# Designing a minibinder for gamma-glutamylcyclotransferase

The target is gamma-glutamylcyclotransferase from Alphaproteobacteria.

Target sequence: MANSTMANSTILYFAYGSNMLLQRLIDRCPSARALGVAVAYCHYISFGLAGRDGSGKAVIIKSQDRDDCVFGVLFELAESELMDLDRFEIKYKRNDKFEVVMDGQNHLTTTYYVPKADIEIGLLPMDWYRDICVAGARQHGLDADYIAELEALIVRQDPDNAGHKYLQNLSIESL

Starting binder: MELEESLKALKRALRIMFFQLAAKNQEAVQELLREFREFFRALLGSEGYSEETEEEEEDFMEFFIELVHEVMKELKKRQ

A model of the two together, with the target as the first chain:
């Protein structure tokens, strides 16, 4: 096996929702390593994918406005772990040729999306889901105005506060 | 042929209407956009033909998503 190494089999994954939080992503893909902030130009985000609780999950959408962009985090992870990501992203479709810019350079990456015609209107993210997205965005130093927009989202309140407990446990264990 | 031009005219009318409504109630405008989209999805998807109109119908469904985005951006600018 002279030419086979596990270190040579990685992919680039662009996260723009709750998977921006490294601790959450590592729980699913232990090899994940953050490379930096990346930008998807001519795109915006919506929360138009319904979760099991009826709340909205983040979806990236190609925009007619060329001034729109989505900030996210570019990760490197083992290609063998991509199937594990697929399992957590069941309702999404995978795009393995998604263009992002990091440090002025174009990259073809893997990301998850929903066809624009299938996006639902009027869903609200759950408060804990929004908070996980904000935590990830802050962790990697995304644009401050972009973070402020995430913080200002109208959300549904989780009556069980499950998301707050999750974030507290991640901070204790990961720090 | 006339479907495409009719949809373009309808898009223009809907844009004007929803920008005017958005200043009064953001939640209501999104709910109406959702309802109008579902109404047109049913109307355009009913027992008509045909593959030659499917792309225009899908484009029209996507228009409602774009309109929500445009309306919400305009409301943020006015704040």
């Amino acid at each position: 096996m002279a030419n086979s190494t596990m270190a040579n089999s990685t992919i680039l994954y662009f996260a723009y929702g709750s998977n921006m939080l490294l601790q959450r992503l590592i729980d699913r893909c232990p090899s994940a390593r953050a490379l930096g902030v990346a930008v998807a130009y001519c795109h915006y985000i919506s929360f138009g994918l319904a979760g099991r609780d009826g709340s909205g999950k983040a979806v990236i959408i190609k925009s007619q406005d060329r001034d729109d962009c989505v900030f996210g985090v570019l990760f490197e992870l083992a290609e063998s772990e991509l199937m594990d990501l697929d399992r957590f992203e069941i309702k999404y479709k995978r795009n393995d040729k998604f263009e992002v810019v990091m440090d002025g350079q174009n990259h073809l990456t893997t990301t998850y999306y929903v066809p624009k015609a299938d996006i639902e209107i009027g869903l609200l993210p759950m408060d804990w889901y929004r908070d996980i997205c904000v935590a990830g965005a802050r962790q990697h130093g995304l644009d401050a105005d972009y973070i402020a927009e995430l913080e200002a989202l109208i959300v549904r309140q989780d009556p069980d506060n499950a998301g707050h407990k999750y974030l507290q446990n991640l901070s204790i264990e990961s720090l | 042929m006339e479907l495409e031009e009719s949809l373009k005219a309808l898009k223009r009318a809907l844009r004007i209407m929803f920008f005017q409504l958005a200043a009064k109630n953001q939640e209501a405008v999104q709910e109406l956009l959702r309802e109008f989209r579902e109404f047109f999805r049913a109307l355009l998807g009913s027992e008509g033909y045909s593959e030659e109109t499917e792309e225009e119908e899908e484009d029209f469904m996507e228009f409602f998503i774009e309109l929500v985005h445009e309306v919400m951006k305009e409301l943020k600018k006015r704040q």

Every structure and effect described here is a computed prediction, not a measurement.

## Helices 2 and 3 against the target surface

Is Q30L+I65V expected to increase the starting binder's affinity for the target? Yes, an increase is expected. On binder helix 3, Ile65 lies against target Lys116, Ile119 and Ile121, and the smaller valine keeps the first two. On helix 2, Gln30 grazes target Ile121 and Gly122, while leucine grazes only Ile121. These contacts do not explain the gain, and neither edit can take sole credit. This variant becomes the parent, the best design so far, on which further edits are made.

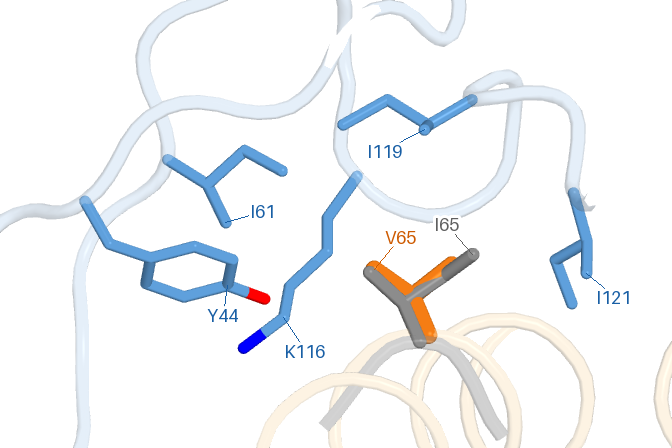
I65V beside target Lys116, Ile119 and Ile121, with the old side chain gray, the new one orange and target residues blue. These views use one predicted model apiece and draw its polar contacts as dashes; the text follows the consensus of the predictions, so the two can differ.

Would L30M+K73P likely compromise the binder's hold on the target? Yes, it is predicted to do so severely. In the parent, Leu30 only brushes the target, but Lys73 forms salt bridges with target Asp65 and Asp68. The variant cannot be placed reliably, so its contacts are unknown. Proline removes the positive charge and may distort helix 3, making it the likelier cause.

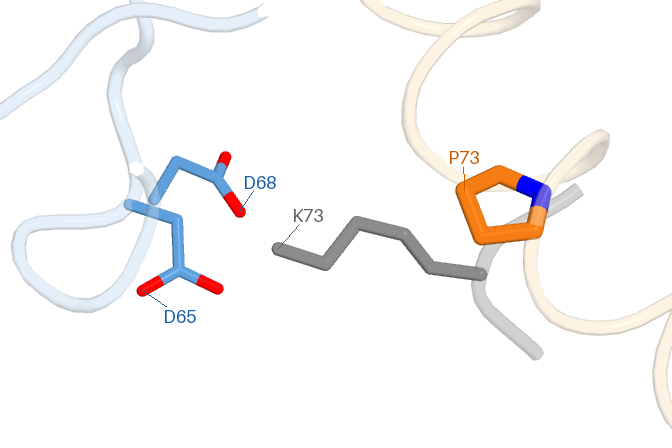
K73P near target Asp65 and Asp68, with the variant overlaid on the parent's pose.

If E66R+K73R went into the binder, would the complex be more or less stable? Much less stable, by prediction, with no dependable binding arrangement. The parent pairs Glu66 with target Lys116, and Lys73 with two target aspartates. Arginine preserves the charge at 73 but reverses it at 66, so repulsion from Lys116 is a plausible explanation.

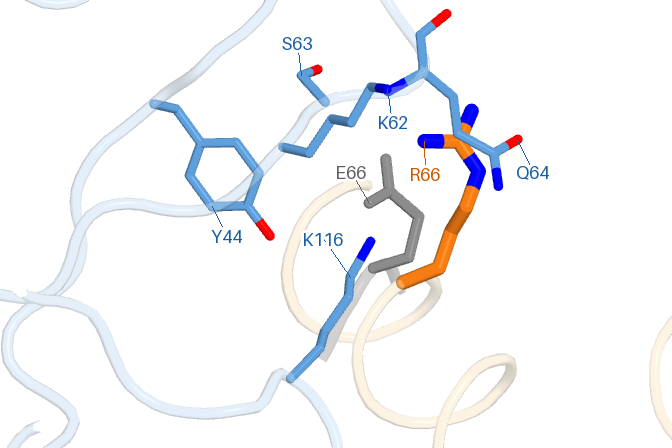
E66R near target Gln64 and Lys116, with the variant overlaid on the parent's pose.

Does R34V+V65F strengthen the binder's grip? No, predicted binding gets far weaker. The parent's Arg34 rests on target Ile121, and its Val65 fits against target Lys116 and Ile119. Where the variant sits is uncertain. Valine may be too short to stand in for arginine, while a phenyl ring may crowd a site that accommodates valine or isoleucine.

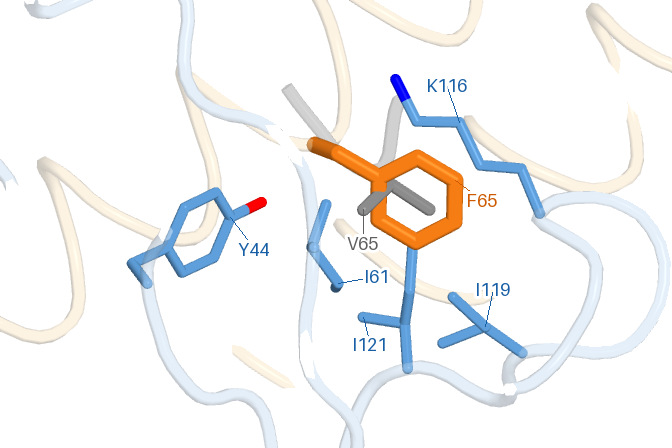
V65F among target Tyr44, Ile61, Lys116, Ile119 and Ile121.

## Along the target's Lys116 to Ile121 stretch

Compare E62A+F64M with the parent: which is predicted to bind more tightly? The parent is. Binder Glu62 touches target Lys116 and Ala117, whereas alanine reaches only Lys116 and offers it no opposite charge. Binder position 64 skims target Ile121 as either phenylalanine or methionine. The visible loss is therefore at 62, though the two effects cannot be separated.

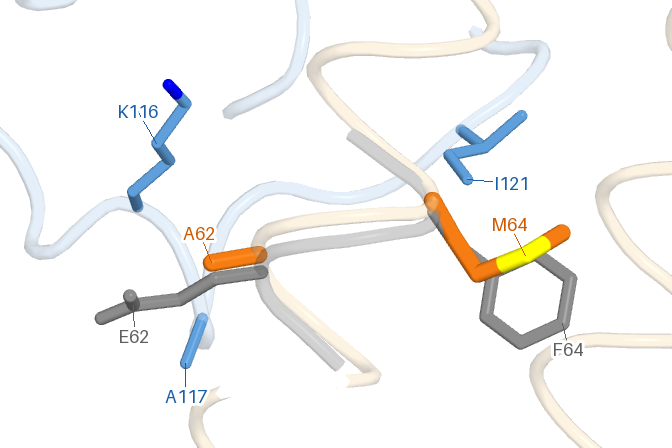
E62A and F64M with target Lys116, Ala117 and Ile121.

Does R41K+E62R disrupt association with the target? Yes, modelled association is badly disrupted. Binder Arg41 has a faint contact with target Ala117 that lysine does not sustain. Binder Arg62 still meets target Lys116 and Ala117, as glutamate did, but brings a positive charge up to a lysine. This suggests that keeping the same neighbours is not enough when the charges conflict.

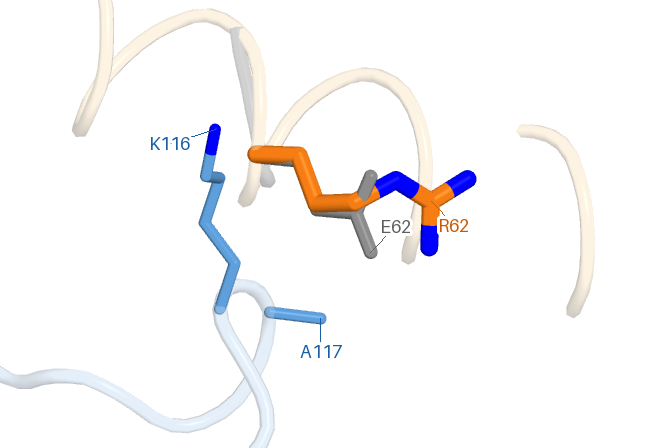
E62R beside target Lys116 and Ala117.

Is R34W+E58Y expected to raise affinity? No, a large decrease is expected. At binder position 34, tryptophan settles on target Leu124 instead of Ile121. At 58, tyrosine keeps glutamate's contact with target Ala117 but drops its charge. Giving up Ile121, losing the charges or accommodating two large rings could each contribute.

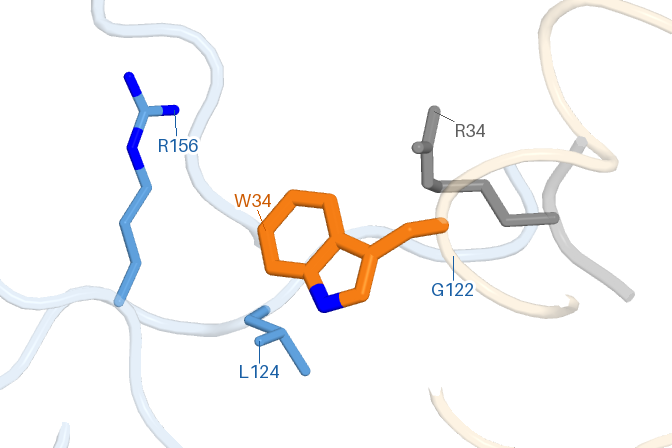
R34W near target Gly122, Leu124 and Arg156, with the parent overlaid on the variant's pose.

Would R41M+F64W likely loosen the binder's hold? Yes, the predicted hold is much weaker. Binder Trp64 engages target Ile121 more fully than phenylalanine did, and binder Val65 now reaches it too. Helix 2, however, gives up several contacts: Met41 has no lasting partner, Arg34 leaves Ile121, and Arg37 loses its hydrogen bonds to the target backbone at Ala117 and Ile119. The added packing on one helix appears to come at the other's expense.

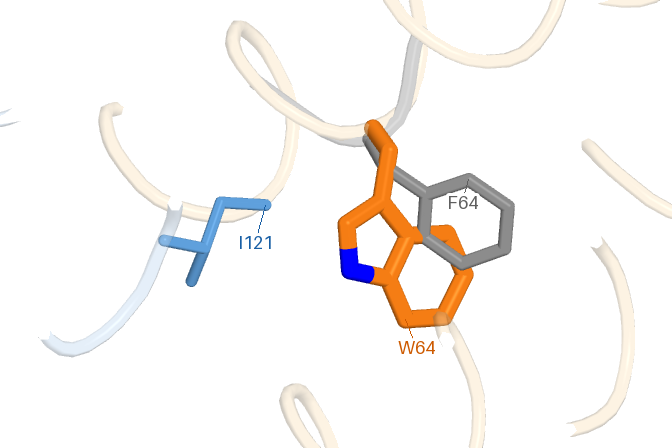
F64W beside target Ile121.

With R37Q+K73A in the binder, would the complex be more or less stable? It is computed to be less stable. Like Arg37, binder Gln37 lies on target Ile121 and hydrogen-bonds to the backbone of Ile119, but it lacks the bond to Ala117. Binder Ala73 gives up both salt bridges to target Asp65 and Asp68. Either loss of polar contacts could account for the decline.

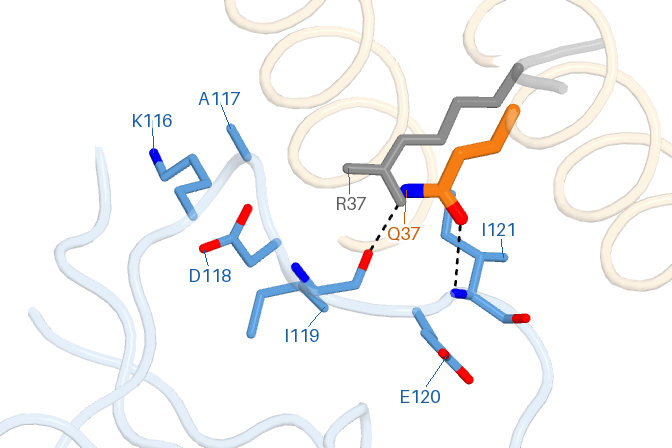
R37Q alongside the target segment from Lys116 to Ile121.

Does F64I+V65P strengthen binding? No, modelled binding gets weaker. Binder Ile64 makes fuller contact with target Ile121, and Pro65 keeps target Ile119 while exchanging Lys116 for Ile121. Binder Arg37 gains a hydrogen bond to the target's Lys116 backbone but comes off Ile121, and binder Glu58 leaves target Ala117. Proline cannot donate a helical hydrogen bond, so strain in helix 3 may underlie this rearrangement.

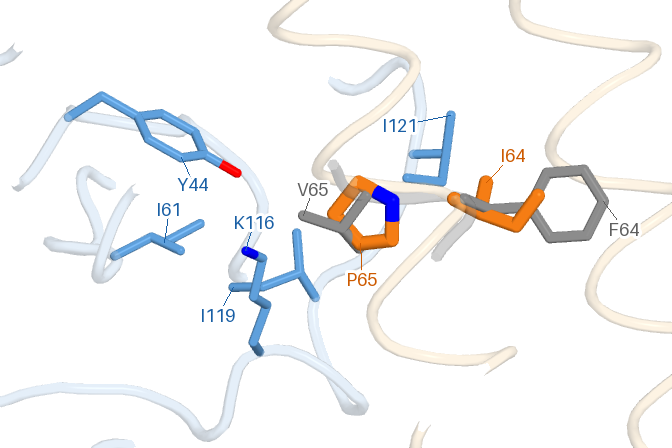
F64I and V65P with target Lys116, Ile119 and Ile121.

## Helix 3 opposite target Lys116 and Tyr44

Between R41D+E66N and the parent, which binds more tightly? The parent, by a wide predicted margin. Binder Asn66 still reaches target Lys116, but through a hydrogen bond in place of glutamate's salt bridge. Binder Asp41 loses arginine's light touch on target Ala117. A neutral partner may be insufficient for Lys116, although the charge reversal at 41 could matter too, since every variant replacing Arg41 so far has fared poorly.

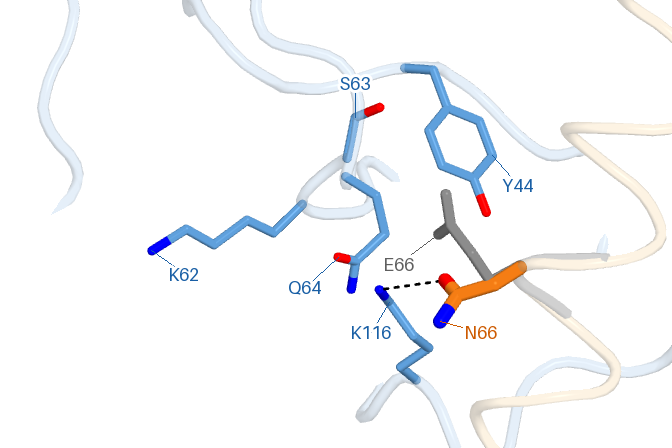
E66N near target Tyr44, Gln64 and Lys116.

Does E62Y+V65A disrupt association? Yes, heavy disruption is predicted, and no trustworthy placement emerges. In the parent, Glu62 and Val65 both lie against target Lys116, with valine also covering target Ile119. Tyrosine replaces an acid with a bulky ring, and alanine offers less hydrophobic surface, so the pair may undermine one patch in two ways.

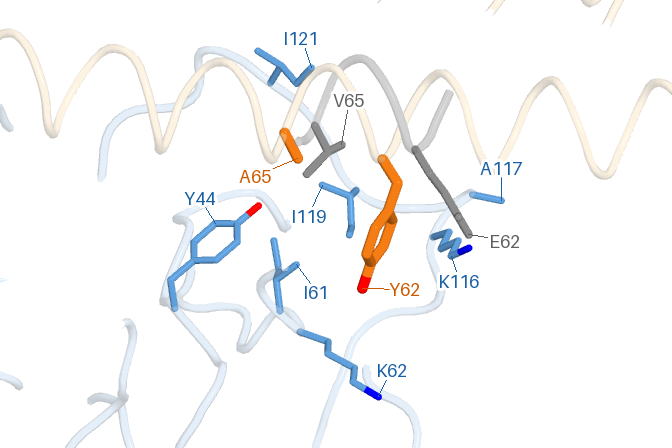
E62Y and V65A with target Lys116, Ala117 and Ile119.

Should E62V+H69Y be expected to increase affinity? No, a steep drop is expected, and the bound geometry is left unresolved. The parent's His69 leans on target Tyr44 and hydrogen-bonds to target Asp68, an arrangement the longer tyrosine may not reproduce. Valine at binder position 62 also removes an acid beside target Lys116 and is less favorable in a helix.

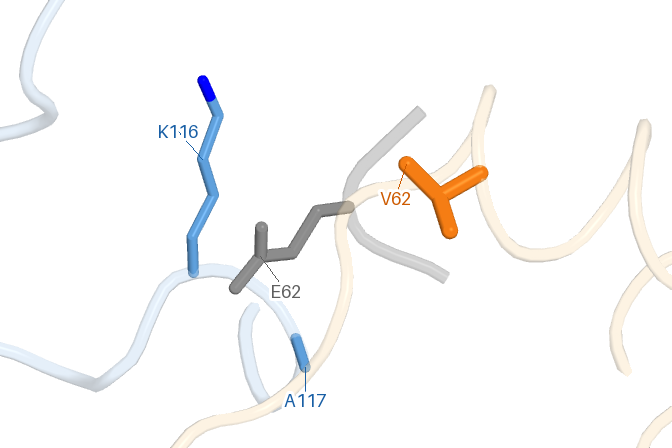
E62V near target Lys116 and Ala117, with the variant overlaid on the parent's pose.

Is E58M+E66L likely to compromise the hold? Yes, the computed hold weakens greatly. The parent's Glu58 contacts target Ala117, and its Glu66 pairs with target Lys116. The variant's position is too uncertain to assign contacts, but leucine cannot form that salt bridge. Together with the arginine and asparagine variants, this points to a preference for negative charge at 66, though each carries a second edit.

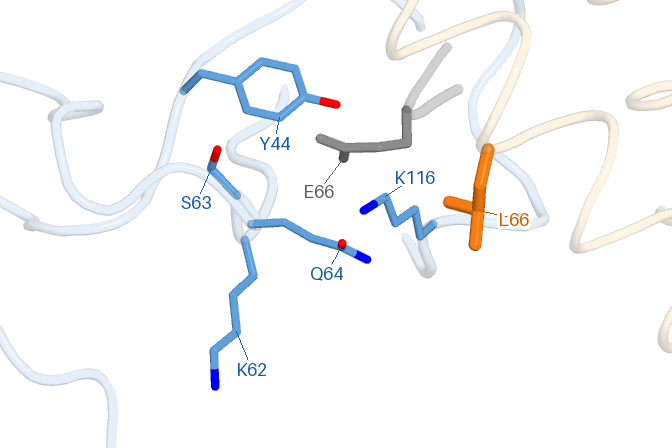
E66L near target Tyr44, Gln64 and Lys116, with the variant overlaid on the parent's pose.

## The target loop at Ile121 and Gly122

If the binder carried R34M+R41V, would the complex gain or lose stability? It is predicted to lose stability. Binder Met34 touches target Gly122 rather than Ile121, Val41 makes no persistent contact, and Arg37 loses its bond to the target's Ala117 backbone. On helix 3, Phe64 gains packing against target Ile121, and Glu66 gains a hydrogen bond to the target's Gln64 backbone. These additions apparently do not repay what helix 2 gives up.

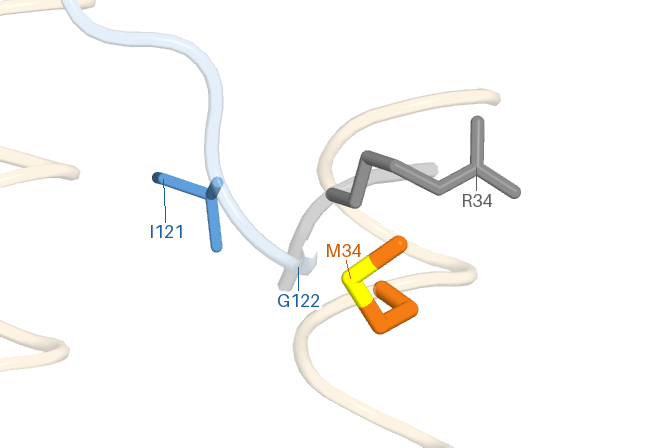
R34M beside target Ile121 and Gly122.

Does E62D+V68D strengthen the binder's grip? Yes, predicted binding is stronger, and both edits are kept. The shorter binder Asp62 retains its charge and its contact with target Lys116 but no longer reaches Ala117. The binder's new Asp68 lies against target Ile121, as valine did, and adds a hydrogen bond to the backbone of target Gly122.

The binder also shifts on the target. Its Leu30 now meets target Gly122 and Leu124, and its Arg34 hydrogen-bonds to the Gly122 backbone, while its Arg37, Glu58 and Met61 all release target Ala117. Trading Ala117 for a fuller hold on the loop plausibly explains the gain, but neither edit is tested alone.

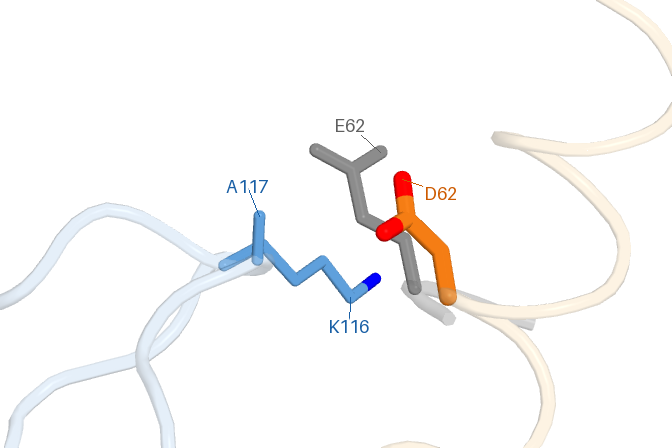
E62D beside target Lys116 and Ala117.

## The whole interface

The best design overall carries Q30L+E62D+I65V+V68D. It is predicted to bind far better than the starting binder, and its interface is modelled with confidence.

Final binder: MELEESLKALKRALRIMFFQLAAKNQEAVLELLREFREFFRALLGSEGYSEETEEEEEDFMDFFVELDHEVMKELKKRQ

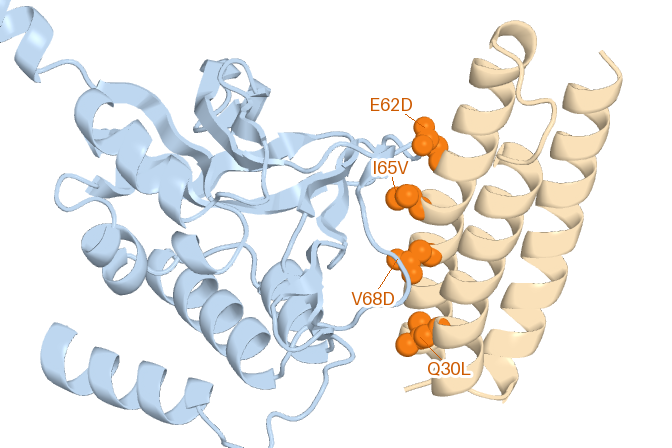
The final complex, with the target pale blue, the binder pale orange and side chains that differ from the start as orange spheres.

The predictions favor a binder that holds the target's Ile119 to Leu124 loop through both packing and backbone hydrogen bonds. Binder Arg34, Arg37 and Asp68 each do both, resting on target Ile121 while bonding to the backbone at Ile119 or Gly122. Hydrophobic Leu30 and Met72 of the binder cover target Gly122 and Leu124.

At target Lys116, they favor acids at binder positions 62 and 66, with aspartate alongside it and glutamate forming the salt bridge, plus a modest hydrophobic side chain such as valine at 65. Further along, binder His69 meets target Tyr44, and binder Leu75, Lys76 and Gln79 extend the interface to the target's Ala152 and Ile154 patch.

Because all edits come in pairs, preferences at single positions remain inferences. With that limit, the predictions argue against neutral or positive residues at binder positions 62 and 66, proline in helix 3, phenylalanine or alanine at 65, and replacing Arg34 or Arg37. They also favor leaving Arg41, Glu58 and Lys73 in place, although these are not among the final design's main contacts, and avoiding extra packing at 64 that costs helix 2 its hold on the target loop.